A patch of protein surface that mixes glutamates with prolines and aromatic rings poses two chemical problems at once. A binder has to cover the nonpolar rings, yet any carboxylate it takes out of water needs a new polar partner. The target here, a bacterial cobalt chelatase, presented such a patch to a nanobody. Every structure and binding effect described below was computed, not measured.

Target sequence: MPADTTHPLATKRLVIGHLTVCQGCCCGNTENGRPPVAVEWLKKEWRSRGLLKRVQLTISGCLGPCDLPNVVTVSNESGTQWFGEITEFEQYRDLVDWASRSRDARELLPLPKEFQRHTLHPFRQFDSRADR

Starting nanobody: QVQLQESGGGLVQAGGSLRLSCAGSGRTLSTYNLAWFRQAPGKEREFVSSIWASGNYAVYRDSVKGRFTIARDNAANAVYLQMNSLKPEDTAVYYCAAWERYKGFYYWGQGTQVTVSS

Predicted starting complex, target first:
Amino acid sequence: MPADTTHPLATKRLVIGHLTVCQGCCCGNTENGRPPVAVEWLKKEWRSRGLLKRVQLTISGCLGPCDLPNVVTVSNESGTQWFGEITEFEQYRDLVDWASRSRDARELLPLPKEFQRHTLHPFRQFDSRADR
Amino acid sequence: QVQLQESGGGLVQAGGSLRLSCAGSGRTLSTYNLAWFRQAPGKEREFVSSIWASGNYAVYRDSVKGRFTIARDNAANAVYLQMNSLKPEDTAVYYCAAWERYKGFYYWGQGTQVTVSS
Repeated sequence: MPADTTHPLATKRLVIGHLTVCQGCCCGNTENGRPPVAVEWLKKEWRSRGLLKRVQLTISGCLGPCDLPNVVTVSNESGTQWFGEITEFEQYRDLVDWASRSRDARELLPLPKEFQRHTLHPFRQFDSRADR
Repeated sequence: QVQLQESGGGLVQAGGSLRLSCAGSGRTLSTYNLAWFRQAPGKEREFVSSIWASGNYAVYRDSVKGRFTIARDNAANAVYLQMNSLKPEDTAVYYCAAWERYKGFYYWGQGTQVTVSS
């Protein structure tokens, strides 16, 4: 958020970040051989640990990168980081642990380093000579 | 390459129980995410349940929650599906599937028939 208060659309909520988990289209499409998303487990853990006051959780529909399921995003005021090929329960457990630690630290911590290889670039830049 | 063989299917009365087994060979199942699917005549194959290799967490299709339980037994190199309170709509060929972590495709068994009579 800008420090300038001449634009009064500023929430009073003390939310430090937002995790969005894709469920739809290709994400969690077990009928077509895709790994499930641990949606009910995530919701249960978020609720039981009281995380929503600090780290929002949204279960969304399709987020766009249908060739790299399952997709999650992490957002704060600096922008959005995208991650793909999230397919293992330990990754969902790590997201819950990360959210809990971030709440306790009162700032959105970096995800564990193993998530670096899951970084997803959801937008292509139109520079065809450089891209090919 | 892992090979999967289902067993335990059969005819059962509505309200009854069956336990399906899926034995792995060629490779240990301990590193695989495991699942059960089913296909009724004239219908598409549908997901029933899965269990991840790590964390031992299970996911169920809504229509079987509370009635079916998936269980992994790495010592027996097997996965099971305990089916309780069976209904005629559970009639189908049940398939075991294994998905290797981070590899993105399934190995399938040959299927076992479950028939639930009213």

Numbering is sequential along each chain and follows no antibody scheme. At the start, the nanobody's CDR2 loop laid Trp52 and Tyr57 against target Phe89 and its neighbours, while Arg101 and Tyr102 in CDR3 met target Glu88 and Glu90. Each mutant was built on the running best and compared with it.

## Ser54Asn

Ser54Asn, in CDR2, was predicted to weaken binding greatly. The serine had only grazed target Phe89 and Glu90, yet the mutant could not be placed reliably on the target. Such light contacts did not explain the loss.

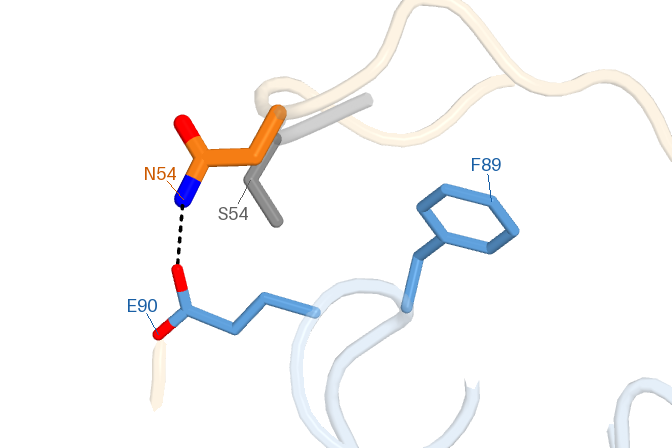
Ser54Asn beside target Phe89 and Glu90, with the old side chain gray, the new one orange and target residues blue. These views use one predicted model apiece and draw its polar contacts as dashes; only those that persist from model to model count as bonds in the text.

## Ser50Ala/Trp99Arg

With Ser50Ala/Trp99Arg, the modelled interface improved greatly, and this mutant became the running best. Position 50 in CDR2 brushed target Pro36 before and after. In CDR3, arginine kept the tryptophan's contact with target Pro35 and added a salt bridge to Glu88 and a hydrogen bond to the Thr87 backbone. The binder's Arg101 gave up its own bridge to that glutamate. Arginine's nonpolar stem and charged tip plausibly suited a proline beside an acid, although the two mutations were not separated.

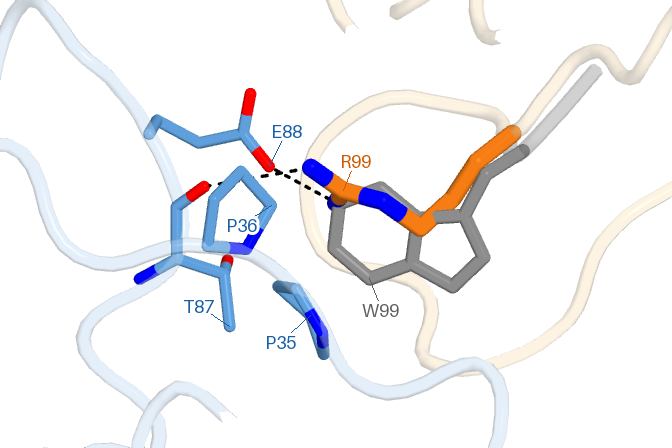
Trp99Arg with target Pro35, Pro36, Thr87 and Glu88.

## Arg101Asn

Arg101Asn, in CDR3, scored far below the running best. Arginine had rested against target Glu88 and paired with Glu90, whereas the short, neutral asparagine hardly reached Glu88. The binder's Asn33 and Arg99 also lost their hydrogen bonds to target Glu88 and Thr87, suggesting that Arg101 supported a wider polar network.

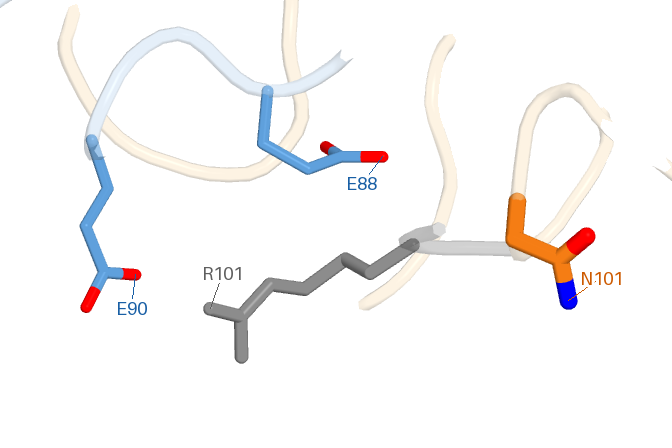
Arg101Asn with target Glu88 and Glu90.

## Asn33Ser/Arg99Leu/Glu100Met/Tyr102Asp

Asn33Ser/Arg99Leu/Glu100Met/Tyr102Asp was predicted to impair binding severely, and no dependable pose emerged. The binder's Asn33 in CDR1, and Arg99 and Tyr102 in CDR3, had all bonded to target Glu88. Removing a positive charge and putting aspartate near that acid probably hurt, but no single mutation could be blamed.

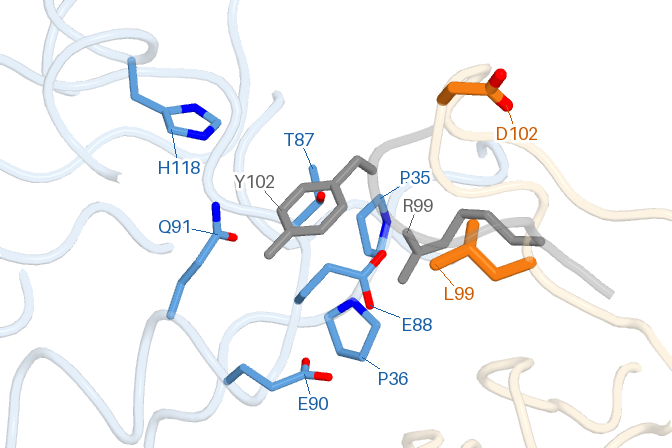
Arg99Leu and Tyr102Asp near target Pro35, Glu88 and Glu90.

## Gly55Ala/Val59Asn

The CDR2 pair Gly55Ala/Val59Asn made the modelled interface deteriorate sharply. Alanine gained contact with target Phe89, but asparagine lost the valine's fit against Pro36 and merely skimmed Val37. The binder's Trp52 also lost its hydrogen bond to the target's Thr87 backbone. A polar amide may have been a poor cover for a proline ring.

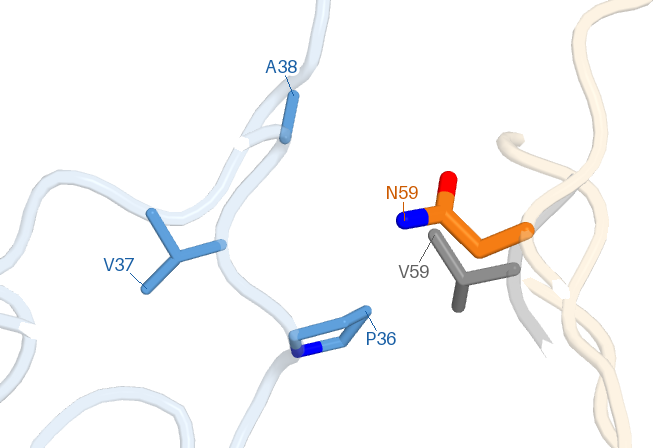
Val59Asn with target Pro36, Val37 and Ala38.

## Tyr57Lys/Arg101Gly/Lys103Asn/Tyr106Arg

Tyr57Lys/Arg101Gly/Lys103Asn/Tyr106Arg scored far below the running best and had no trustworthy pose. It removed the CDR2 ring that lay on target Trp41 and Phe89, the CDR3 ring on target Gly33, and the arginine paired with target Glu90. New positive charges elsewhere apparently could not compensate.

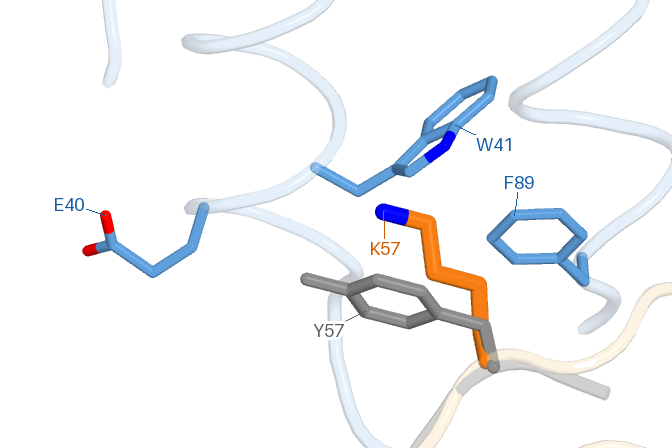
Tyr57Lys laid onto the earlier design's pose, with target Glu40, Trp41 and Phe89.

## Gly55Val/Tyr57Lys/Tyr102Arg/Tyr106Arg

Gly55Val/Tyr57Lys/Tyr102Arg/Tyr106Arg was predicted to diminish binding greatly, leaving the pose uncertain. Three interface tyrosines became flexible cations, including the binder's Tyr102, which had nestled against target Glu88 and Gln91 and hydrogen-bonded to Glu90. Even near acids, charge alone seemed a poor substitute for fitted rings.

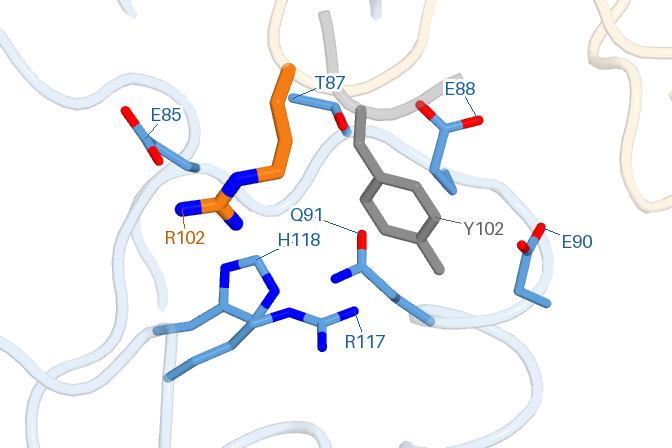
Tyr102Arg laid onto the earlier design's pose, near target Glu88, Glu90, Gln91 and His118.

## Asn33Tyr/Ser54Asp/Tyr102Ala/Tyr106Pro

Under Asn33Tyr/Ser54Asp/Tyr102Ala/Tyr106Pro, the modelled interface deteriorated badly, with no convincing placement. The binder's Asn33 had hydrogen-bonded to target Glu88, and its Ser54 and Tyr102 to target Glu90. Aspartate may have repelled that acid and proline may have distorted CDR3, though these effects could not be disentangled.

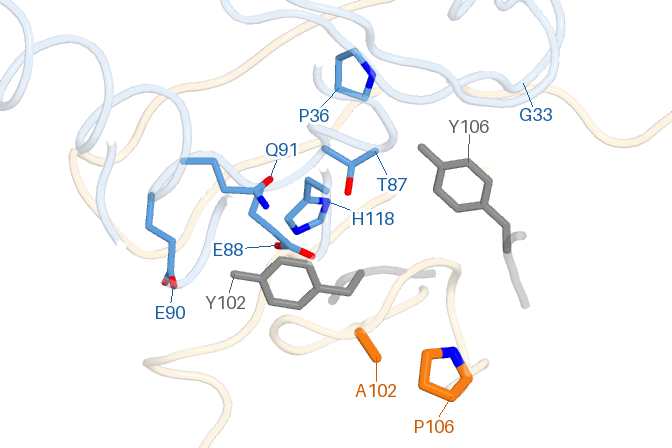
Tyr102Ala and Tyr106Pro near target Gly33, Glu88, Glu90 and Gln91.

## Gly55Glu

Gly55Glu, in CDR2, was predicted to weaken binding. Glycine had scarcely met target Phe89, while glutamate lay against it and formed a salt bridge with Arg93. These favorable-looking contacts did not account for the decline, and the mutation was set aside.

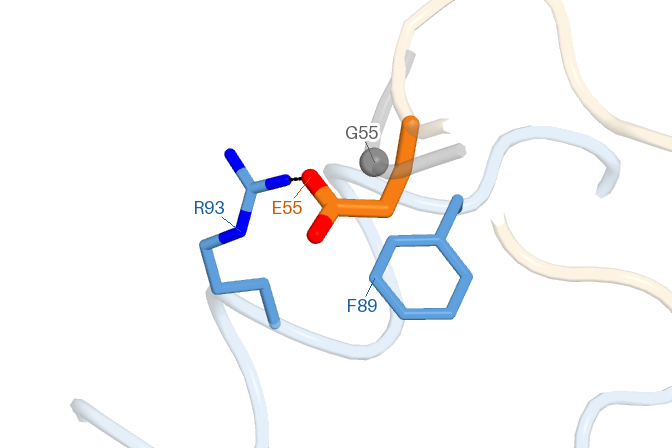
Gly55Glu with target Phe89 and Arg93.

## Ser54Asn/Gly55Glu/Gly104Leu/Phe105Asp

Ser54Asn/Gly55Glu/Gly104Leu/Phe105Asp was predicted to strengthen binding, and all four mutations were carried forward. In CDR2, position 54 lost its hydrogen bond to target Glu90, while the new glutamate again engaged target Phe89 and Arg93. In CDR3, leucine settled on target Pro35, which glycine had only brushed, and position 105 still had no lasting contact. The binder's Tyr102 also reached target His118.

Both CDR2 mutations had fared poorly alone in earlier designs. Better cover of the proline was therefore a plausible source of the gain, though an unproven one.

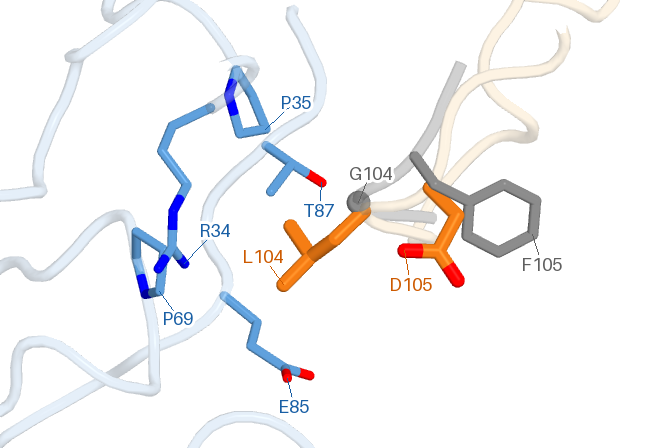
Gly104Leu and Phe105Asp with target Arg34, Pro35 and Pro69.

## Arg99Tyr

Arg99Tyr scored far below the new running best, and no reliable pose was found. This CDR3 arginine had touched target Pro35, bonded to the Thr87 backbone and paired with Glu88. Tyrosine can cover a proline but carries no positive charge, which likely mattered here.

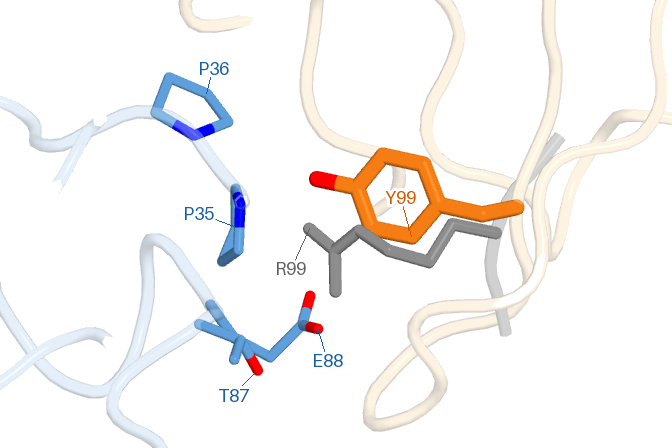
Arg99Tyr with target Pro35, Pro36, Thr87 and Glu88.

## Ala53Leu

In CDR2, Ala53Leu was predicted to diminish binding. Alanine had lightly touched target Glu88, and leucine found no steady partner. The extra nonpolar bulk gained nothing, but the contacts gave no clear cause for the decline.

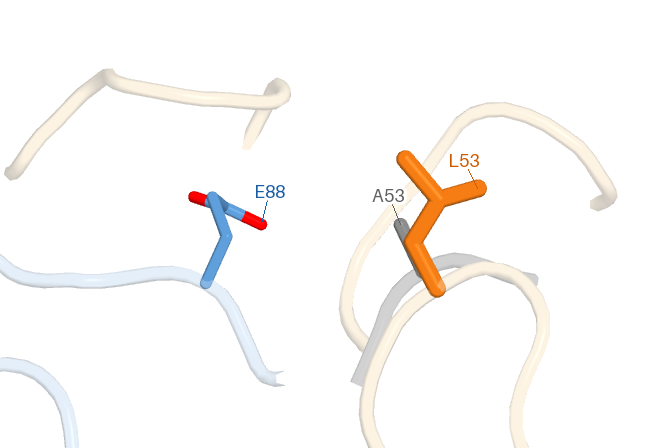
Ala53Leu with target Glu88.

## Asn33Phe/Tyr57Phe/Arg99Gly/Tyr106His

Spanning all three CDRs, Asn33Phe/Tyr57Phe/Arg99Gly/Tyr106His was predicted to impair binding greatly and gave no credible pose. Target Glu88 was deprived of two polar partners, the binder's Asn33 and Arg99. That was a likely cause, although the tyrosines facing target Trp41 and Gly33 changed too.

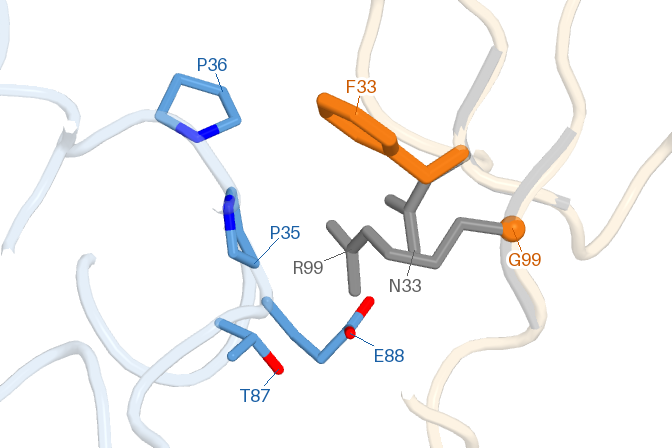
Asn33Phe and Arg99Gly laid onto the earlier design's pose, with target Pro35, Pro36, Thr87 and Glu88.

## Leu104Tyr

Leu104Tyr, in CDR3, was predicted to boost binding and joined the running best. Leucine had covered only target Pro35. Tyrosine kept that contact, extended to Pro69 and hydrogen-bonded to its backbone. Aromatic faces sit well against proline rings, and the hydroxyl offers a polar anchor, so both features probably helped.

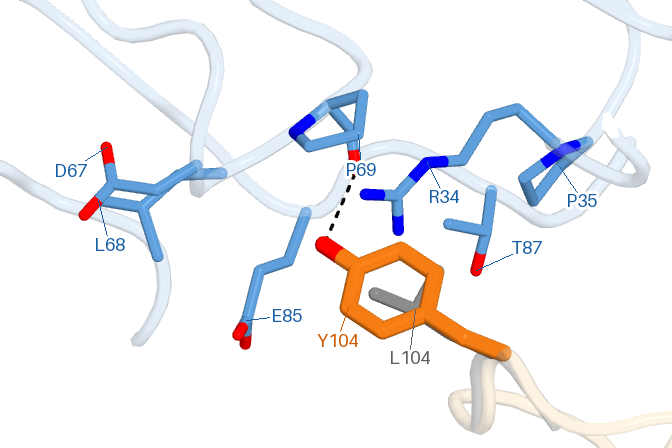
Leu104Tyr near target Pro35, Leu68 and Pro69.

## Arg101Phe/Tyr106His

The CDR3 mutations Arg101Phe/Tyr106His were predicted to weaken binding drastically, with the pose left unresolved. Phenylalanine could not reproduce the salt bridge to target Glu90, and histidine offered a smaller ring to Gly33. The result fitted the earlier losses on replacing the binder's Arg101, without isolating it.

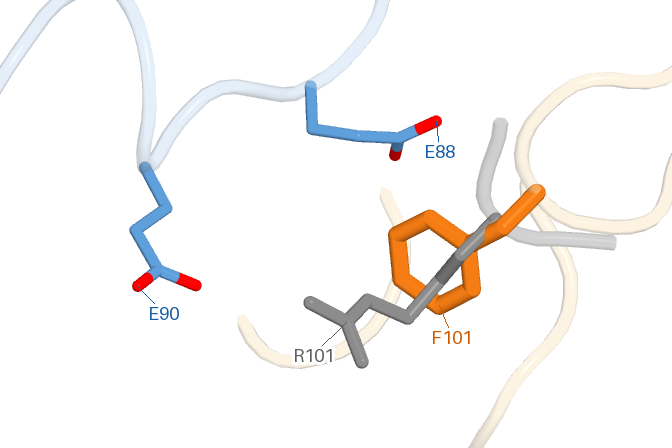
Arg101Phe with target Glu88 and Glu90.

## Arg99Trp/Tyr104Leu

With Arg99Trp/Tyr104Leu, which restored two earlier CDR3 residues, the modelled interface deteriorated greatly. Tryptophan lay on target Pro35 and Pro36 but lacked the arginine's bonds to Thr87 and Glu88. Leucine kept target Pro35 and lost Pro69. Nonpolar contact alone appeared insufficient at this pair of positions.

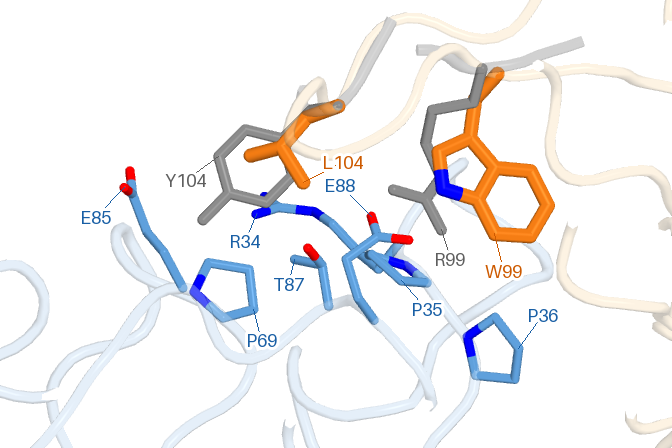
Arg99Trp and Tyr104Leu near target Pro35, Pro69, Thr87 and Glu88.

## Glu55Lys/Tyr57Phe

Glu55Lys/Tyr57Phe, in CDR2, scored far below the running best. Phenylalanine preserved the contacts with target Trp41 and Phe89. Lysine still touched target Phe89 but lost the salt bridge to Arg93, and the binder's Tyr102 slipped off target His118. Repulsion between like charges was a reasonable suspect, though the missing hydroxyl could also have contributed.

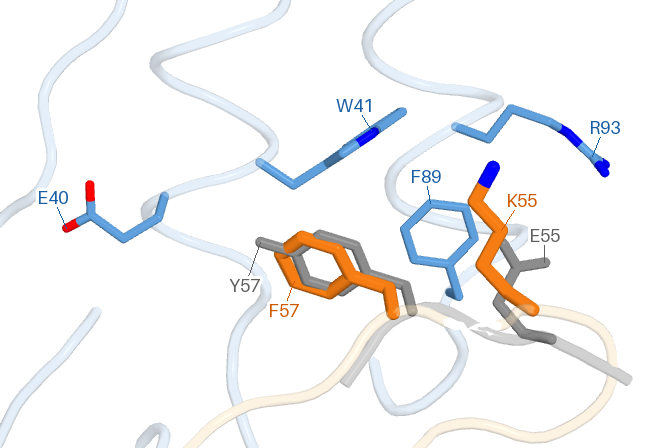
Glu55Lys and Tyr57Phe with target Glu40, Trp41, Phe89 and Arg93.

## What this target wants

The overall best was the mutant that introduced Leu104Tyr. Relative to the starting nanobody it carried Ser50Ala/Ser54Asn/Gly55Glu/Trp99Arg/Gly104Tyr/Phe105Asp, and it scored far above that design, with a confidently modelled interface.

Final nanobody: QVQLQESGGGLVQAGGSLRLSCAGSGRTLSTYNLAWFRQAPGKEREFVSAIWANENYAVYRDSVKGRFTIARDNAANAVYLQMNSLKPEDTAVYYCAARERYKYDYYWGQGTQVTVSS

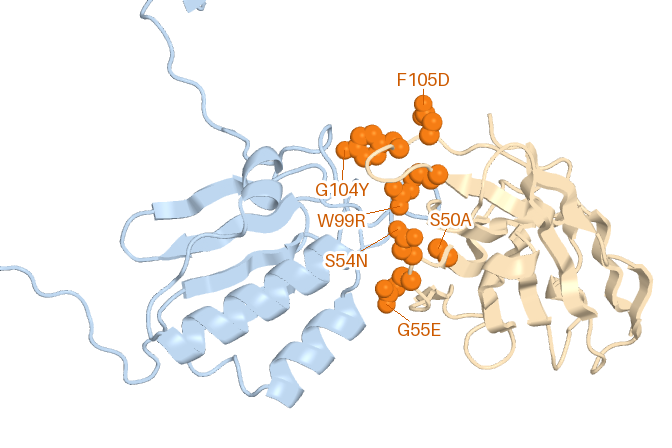
The final complex, with the target pale blue, the binder pale orange and side chains that differ from the start as orange spheres.

The predictions favored precisely placed partners for the target's acids: arginines at binder positions 99 and 101 facing Glu88 and Glu90, backed by hydrogen bonds from the binder's Asn33 and Tyr102. For the nonpolar surface, they favored tyrosine at binder position 104 across target Pro35 and Pro69, a ring at 57 against target Trp41 and Phe89, and valine at 59 on target Pro36. Glutamate at binder position 55 paired with target Arg93, but was favored only in combination.

The binder's Trp52 spanned both kinds of surface, and its framework Phe47 and Arg61 held target Glu31, though none of these was varied. Its Tyr106, on target Gly33, was changed only alongside other residues.

The predictions argued against neutralizing either CDR3 arginine, trading several interface tyrosines for charged residues, or adding bulk that found no partner. They leaned toward side chains able to cover a ring and make a polar bond at the same time.